# Reshaping a minibinder against an archaeal HEPN domain-containing protein

The surface that this binder covered on its target, an archaeal HEPN domain-containing protein, was mostly helical. It offered a tryptophan, several tyrosines and a run of aliphatic side chains, with charged groups scattered among them. All structures and binding outcomes here were computed, not measured.

Target sequence: MSHAKNKVEWCLNKAKKELQEGKKHRGLLKVDTNLEKAREHLSKAERNLKVTIYLQKGGYSDWCSISIFYMIYHCFLAILAKFGYETRNQECTFALIASLIEDKKIIISHDDLEKVSTLDITETQESPETAVNIREYYQYSTKMSLENKEYQELLLLAKSILDKTKETLEI

Starting binder, 64 residues: MTLAEIRRELKKIFRELMPGGDKEEIKKSLDKLEKDFKKNTDDDEEIKKRLAEMFEIIKQLLKN

This is the structural model for those sequences.
């Protein structure tokens, strides 16, 4: 059994156990296919695209990694809803997407998923050390983001995943 | 709160809004943080202006 499939099994067992204990689950549940929820997530992905474009034009591209990540994450949630899964755990979402890629049920590639997995939205660049010099941080981030090839590559990746998600949902 | 701390907390709020978090709870957090921001006495007007613009962007996003 692959690493992704082992993780999916762990996520399913986690949610089942938590529900048996009367808790809100923080895992993965197999549920009925929900195309309405899938379309709602796709709509949220489109909204995140608009937010990303607005932020970039306004000189806030240092915030765009967050909106790009959640644009992609909503695409993943749309896919899960189509395949009959509910998730409350990001690691479980990624594991299930990886499993669907392995089984060739979606056209997103392992390389695409790897790029999303390494996208740093966890605010490590806002550590106490960088926070001490906020003026320089703003000037540096604004310049880098306006000319940053990585931003453009991430936006292209997100648009590609959105297109592949629409294809997966047959819309 | 320092301007750096305000920015960090505002990013946390943005990170809750983008996946579609509870809009009412997010608005409460935003209003509380904005009160702290308005009391801030740092004289870096450029950074204050940029933060104020992000507060307004997030408020607009909450209306949708």

In the starting model, the binder's first and third helices did most of the work. Helix 1 laid Leu10, Phe14 and Met18 across a patch formed by the target's Val51, Leu55, Trp63, Ile66 and Tyr70. Helix 3 covered the target's Tyr54 and Tyr60 and reached its Ile134, Arg135 and Tyr138. Each trial made a pair of swaps in the baseline, meaning the best binder up to that point.

## Trial 1: arginine 15 to phenylalanine, arginine 50 to tryptophan

Introducing Phe15 and Trp50 rendered the binder less potent in the prediction. Arg15, on helix 1, had rested against the target's Ile66 and Tyr70, while Arg50, on helix 3, had hydrogen-bonded to the target loop at Gly59 and Tyr60. Rigid rings may have fitted poorly where flexible chains had lain, but the variant could not be placed reliably enough to tell.

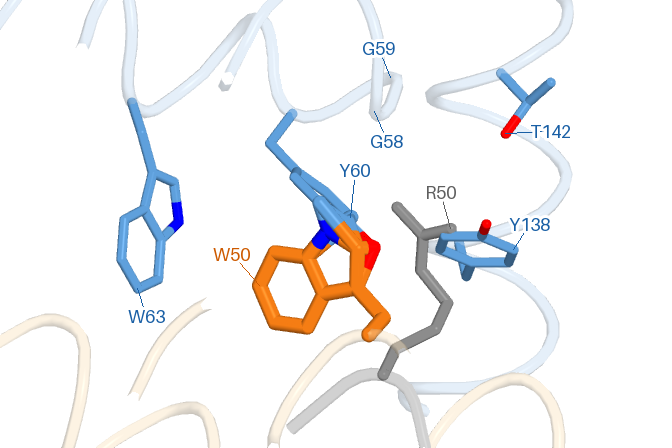
Arginine 50 to tryptophan, with the old side chain in gray, the new one in orange, and target residues including Gly59, Tyr60 and Trp63 in blue. Here and below, any dashes link polar atoms that lie close in one sampled model; the text counts only contacts that most of the models share.

## Trial 2: phenylalanine 14 to leucine, leucine 51 to tryptophan

Judged against the baseline, the Leu14/Trp51 variant's predicted hold on the target was much looser. Phe14 had nestled among the target's Val51, Leu55, Trp63 and Ile66, whereas Leu51 had only grazed target Tyr138. No dependable pose emerged. Leucine might have underfilled the hydrophobic patch, or tryptophan might have crowded helix 3.

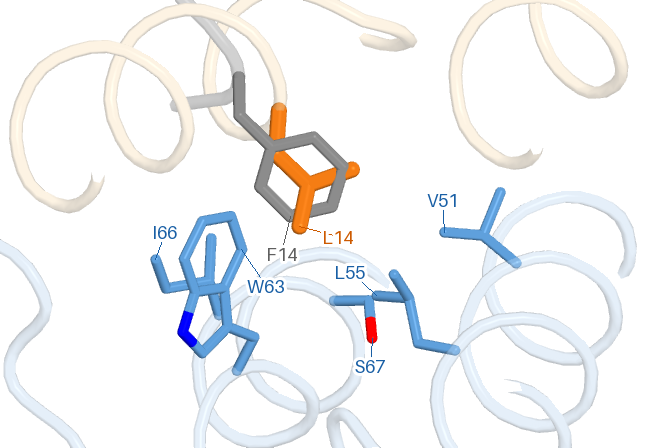
Phenylalanine 14 to leucine, among target Val51, Leu55, Trp63 and Ile66.

## Trial 3: leucine 3 to methionine, aspartate 44 to proline

Predicted affinity for the Met3/Pro44 variant fell sharply. Leu3, near the start of helix 1, had scarcely reached target Ile134, but Asp44, in a binder loop, had formed a salt bridge with target Arg135. Proline removed that charge and constrained the backbone, either of which could have mattered. The new contacts were too uncertain to read.

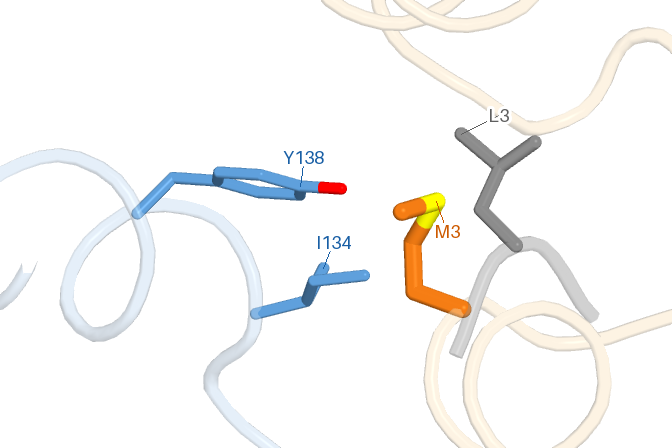
Leucine 3 to methionine near target Ile134 and Tyr138, with the variant laid onto the earlier design's pose.

## Trial 4: arginine 7 to methionine, methionine 54 to isoleucine

The Met7/Ile54 variant was expected to show weaker binding than the baseline. On helix 1, Met7 touched the target's Trp63, Ile134 and Tyr137 but could not replace arginine's salt bridge to Asp62. On helix 3, Ile54 kept the target's Tyr60 and Trp63 and lost Leu55. The binder's Lys11 paired with target Asp62 instead, apparently without making up the difference.

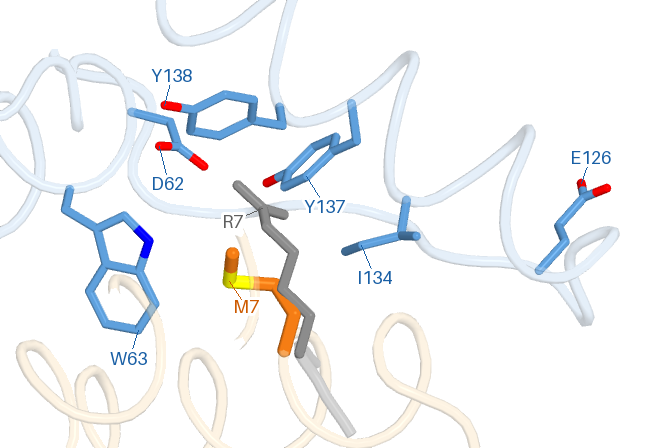
Arginine 7 to methionine, beside target Asp62, Trp63, Ile134 and Tyr137.

## Trial 5: methionine 18 to tyrosine, methionine 54 to phenylalanine

One would have expected the Tyr18/Phe54 variant to bind far more weakly than the baseline. Met18 had lain against the target's Ile66, Ser67 and Tyr70, its backbone hydrogen-bonded to Asn48 and His74. Met54 had fitted between target Leu55, Tyr60 and Trp63. The modelling found no convincing placement, perhaps because at least one site could not take a ring in place of pliable methionine.

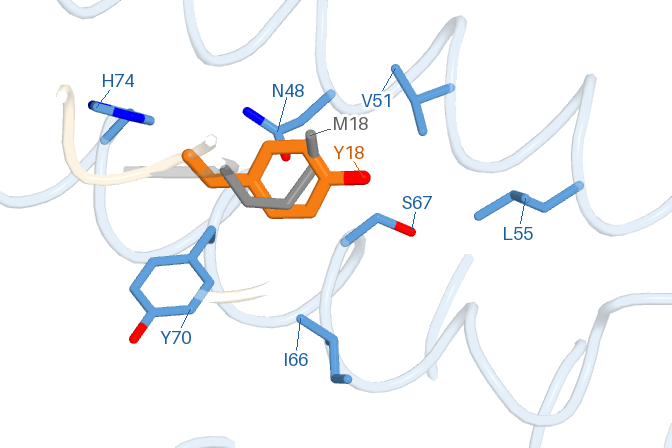
Methionine 18 to tyrosine near target Asn48, Ile66, Tyr70 and His74, with the variant laid onto the earlier design's pose.

## Trial 6: lysine 11 to histidine, phenylalanine 14 to leucine

His11 and Leu14 together made the binder far less potent in the prediction. Lys11 had stretched along the target's Trp63 and Ile66 and hydrogen-bonded to the Asp62 backbone, a long reach for histidine. As in trial 2, a variant carrying Leu14 had no trustworthy pose. That suggested a need for the phenyl ring, although the swap was never tested alone.

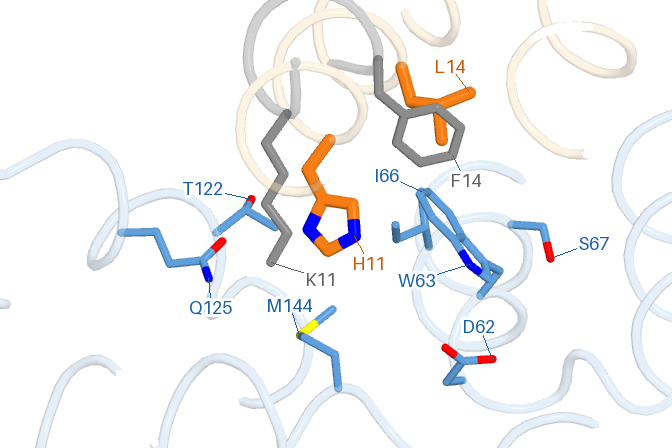
Lysine 11 to histidine and phenylalanine 14 to leucine, with target Asp62, Trp63, Ile66 and Ser67.

## Trial 7: proline 19 to alanine, arginine 50 to histidine

Against the baseline, the Ala19/His50 variant's modelled hold was much firmer. Ala19 kept proline's contact with target Tyr70 and added a backbone hydrogen bond to His74. His50 gave up arginine's hydrogen bonds to the target loop but stayed against Tyr60 and bonded to Asp62 and Trp63. The binder's Arg15 also reached the backbone of target Glu123.

A compact ring that can both donate and accept hydrogen bonds plausibly suited this partly polar site, and alanine may have relaxed the end of helix 1. The contributions could not be separated, and both swaps entered the baseline.

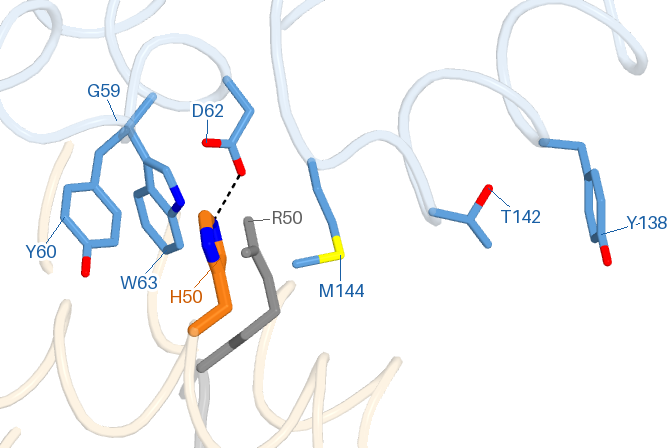
Arginine 50 to histidine, beside target Tyr60, Asp62, Trp63 and Met144.

## Trial 8: aspartate 42 to glutamate, glutamate 46 to lysine

Predicted affinity for the Glu42/Lys46 variant stayed about the same. Binder position 42, in a loop, made no lasting target contact with either side chain, and position 46, on helix 3, touched target Met144 whichever charge it carried. Both seemed peripheral, and neither swap was kept.

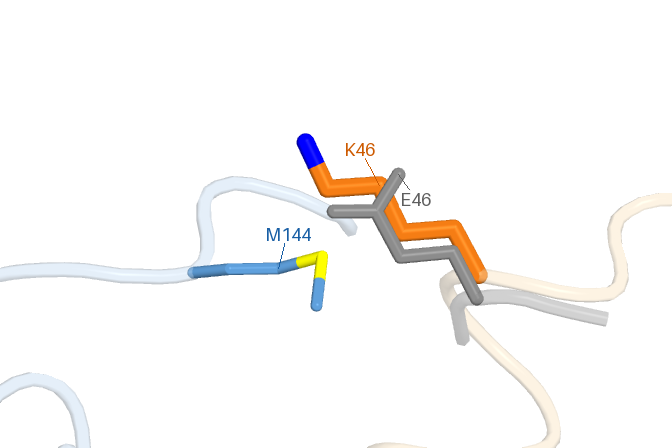
Glutamate 46 to lysine, next to target Met144.

## Trial 9: arginine 7 to phenylalanine, leucine 61 to glycine

The Phe7/Gly61 variant was predicted to show weaker binding than the baseline. Phe7 met the target's Trp63, Tyr137 and Tyr138, at the cost of arginine's salt bridge to Asp62 and its hydrogen bonds to the Ser141 and Lys143 backbones. Gly61 lost leucine's contact with target Val51 and may also have frayed helix 3, so the ring was not necessarily responsible.

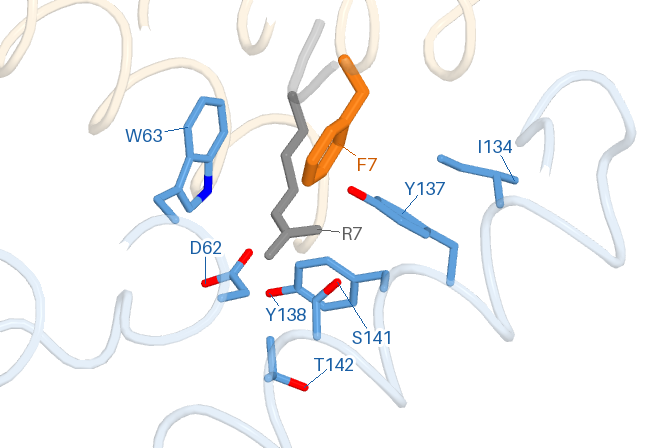
Arginine 7 to phenylalanine, among target Asp62, Trp63, Tyr137 and Tyr138.

## Trial 10: arginine 8 to histidine, lysine 11 to phenylalanine

One would have expected the His8/Phe11 variant to bind more weakly than the baseline. Arg8 had only brushed target Glu126, and His8 found no steady partner. Phe11 covered the target's Trp63 and Ile66, as lysine had. Apart from a lost hydrogen bond between binder Arg15 and target Glu123, the contacts offered little explanation.

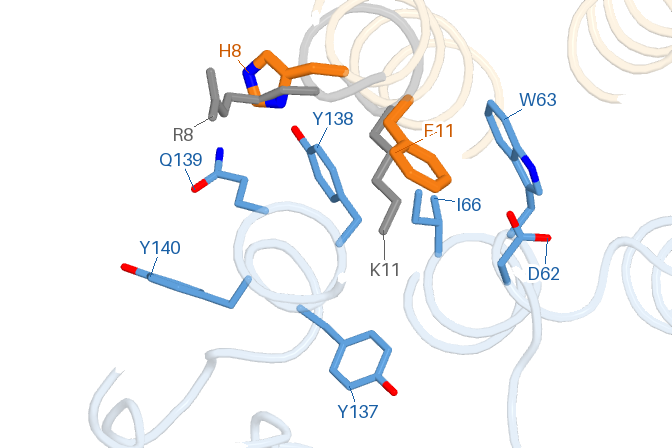
Lysine 11 to phenylalanine and arginine 8 to histidine, with target Asp62, Trp63, Ile66 and Tyr137.

## Trial 11: arginine 7 to serine, leucine 10 to tryptophan

Ser7 with Trp10 rendered the modelled binder far less potent. Serine touched target Tyr137 but kept none of arginine's polar links, while Trp10 sat on target Trp63 as leucine had. The binder's His50 also lost its hydrogen bond to target Asp62. Weaker engagement of that aspartate, crowding by the larger ring, or both could have been behind the drop.

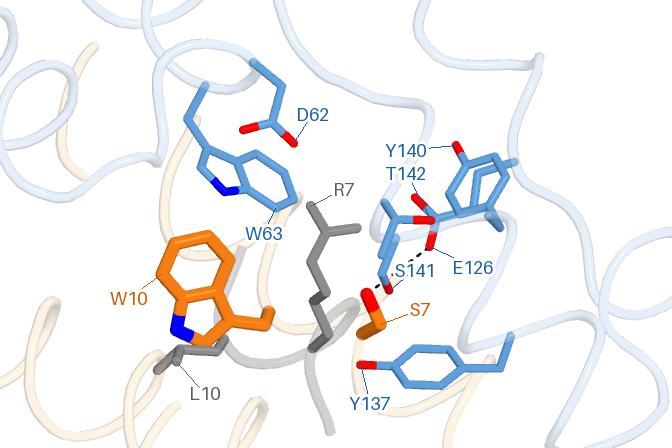
Arginine 7 to serine and leucine 10 to tryptophan, near target Asp62, Trp63, Tyr137 and Ser141.

## Trial 12: histidine 50 to tyrosine, isoleucine 57 to valine

Compared with the baseline, the Tyr50/Val57 variant's computed hold was looser. Tyr50 preserved the hydrogen bonds to the target's Asp62 and Trp63 but no longer touched Met144. Farther along helix 3, Val57 kept target Tyr54 and lost Leu55 and Tyr60. With those hydrogen bonds intact, thinner packing seemed a likely cause.

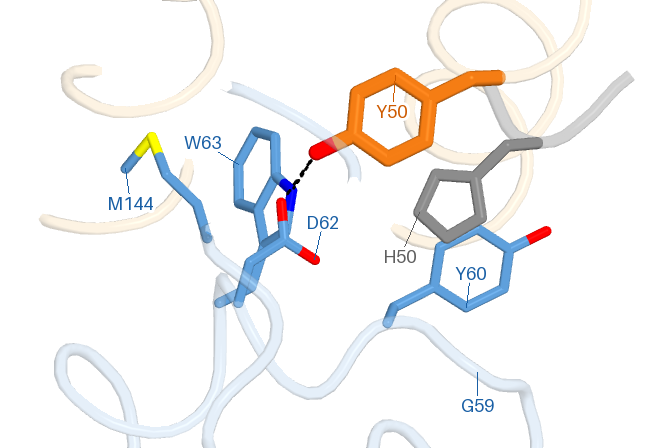
Histidine 50 to tyrosine, beside target Tyr60, Asp62, Trp63 and Met144.

## Trial 13: arginine 7 to tyrosine, methionine 54 to valine

Predicted affinity for the Tyr7/Val54 variant went up. Tyr7 settled among the target's Trp63, Pro128, Ile134, Tyr137 and Tyr138 and hydrogen-bonded to Asp62. Val54 retained target Tyr60 and Trp63, though not Leu55, and binder Lys11 gained hydrogen bonds to target Tyr137 and the Asp62 backbone.

Tyrosine offered both broad packing and a partner for the aspartate, which methionine and phenylalanine could not. That was an attractive explanation, although valine may have contributed too. Both swaps were carried into the baseline.

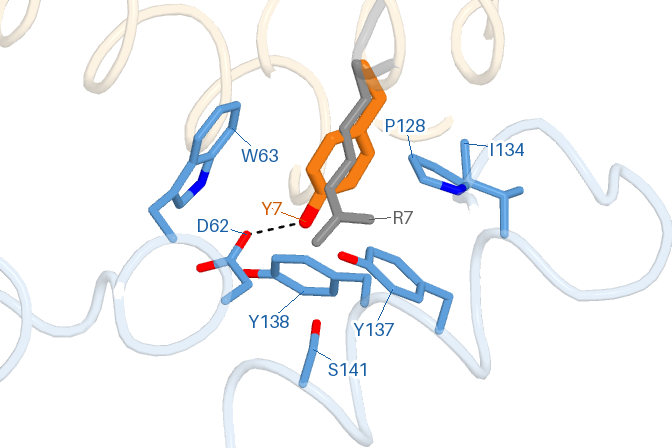
Arginine 7 to tyrosine among target Asp62, Trp63, Pro128, Ile134, Tyr137 and Tyr138, with the old binder laid onto the new pose.

## Trial 14: leucine 10 to methionine, valine 54 to alanine

The Met10/Ala54 variant was expected to show much weaker binding than the baseline. Met10 still touched target Trp63, and Ala54 still met Tyr60 and Trp63, even adding a backbone hydrogen bond to Tyr60. Binder Tyr7 gained a hydrogen bond to target Trp63 but lost Pro128 and Tyr138. Alanine may have left the interface underfilled, though these mixed changes hardly explained so large a drop.

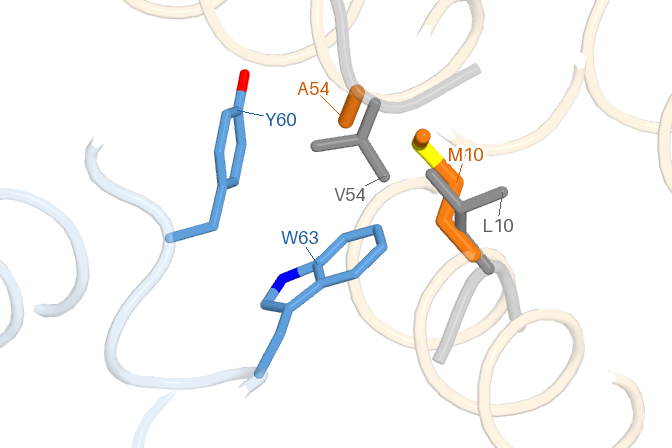
Valine 54 to alanine and leucine 10 to methionine, against target Tyr60 and Trp63.

## Trial 15: leucine 10 to arginine, alanine 19 to glycine

One would have expected the Arg10/Gly19 variant to bind far more weakly than the baseline. Arg10 remained against target Trp63 but brought a charge to a hydrophobic spot, and nearby Tyr7 lost its contacts with the target's Asp62 and Trp63. Gly19 merely skimmed target Tyr70 and His74, without alanine's backbone hydrogen bond, perhaps because glycine loosened the helix end.

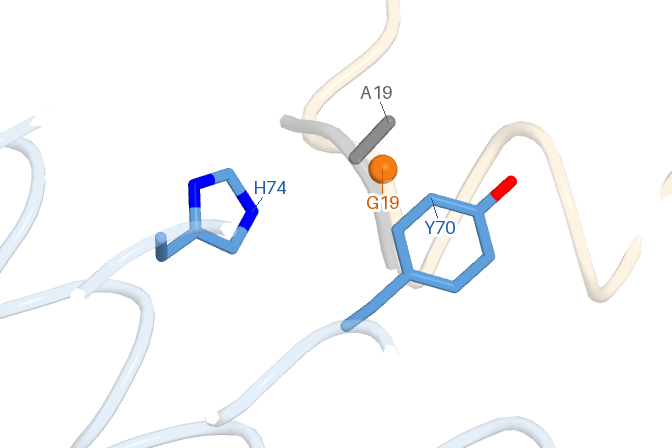
Alanine 19 to glycine, beside target Tyr70 and His74.

## Trial 16: tyrosine 7 to arginine, valine 54 to phenylalanine

Restoring Arg7 alongside Phe54 left the binder far less potent in the prediction. Arginine kept much of tyrosine's packing and hydrogen-bonded to the target's Tyr137 and Tyr138, but did not engage Asp62. Phe54 reached target Leu55 as well as Tyr60 and Trp63. Both variants carrying Phe54 fared badly, which hinted that the ring was too bulky despite its reach.

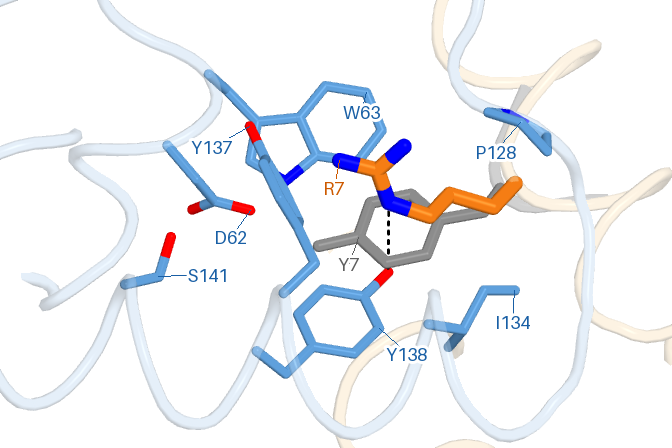
Tyrosine 7 to arginine, among target Asp62, Trp63, Tyr137 and Tyr138.

## Trial 17: alanine 4 to methionine, tyrosine 7 to valine

Judged against the baseline, the Met4/Val7 variant's predicted hold was much looser. Met4, early in helix 1, added target Tyr137 to alanine's contact with Ile134. Val7, however, kept only Tyr137 from tyrosine's target partners, and binder Arg8 lost its salt bridge to target Glu129. Valine was probably too short to fill the site, and it had no polar group for the aspartate.

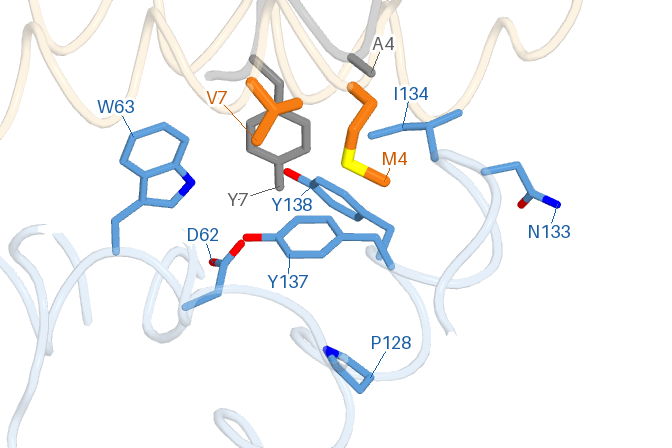
Tyrosine 7 to valine and alanine 4 to methionine, with target Asp62, Trp63, Ile134 and Tyr137.

## The final design and what this target wants

The best design came from trial 13, with a confidently modelled interface and far better predicted binding than the start. It carried arginine 7 to tyrosine, proline 19 to alanine, arginine 50 to histidine and methionine 54 to valine.

Final binder: MTLAEIYRELKKIFRELMAGGDKEEIKKSLDKLEKDFKKNTDDDEEIKKHLAEVFEIIKQLLKN

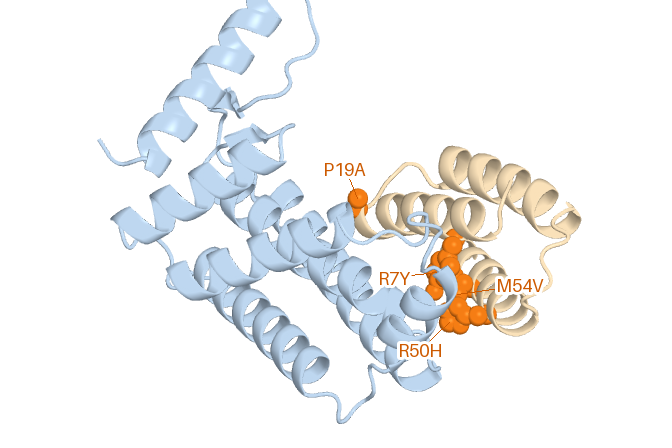
The whole final complex, with the target in pale blue, the binder in pale orange, and side chains that differ from the start as orange spheres.

Because the swaps came in pairs, preferences at single positions remained inferences. The predictions favored hydrophobic cover around the target's Trp63, Tyr60 and Ile66, supplied by the binder's leucine at 10, phenylalanine at 14, flexible methionine at 18 and medium-sized aliphatic residues at 54, 57 and 61. They also favored rings able to hydrogen-bond to target Asp62, namely tyrosine at binder position 7 and histidine at 50. Toward the edges, binder Ala19 suited target Tyr70 and His74, while binder Lys11 and Asp44 provided polar links to the target's Asp62 backbone and Arg135, respectively.

The predictions argued against shrinking binder positions 7, 14 or 57, putting bulk or charge at 10, using either alanine or phenylalanine at 54, and placing glycine in the contacting helices. Extra rings at 11, 15 or 18 also accompanied weaker predicted binding. Aromatic swaps fared best where the ring both fitted the space and carried a polar group that the target could use.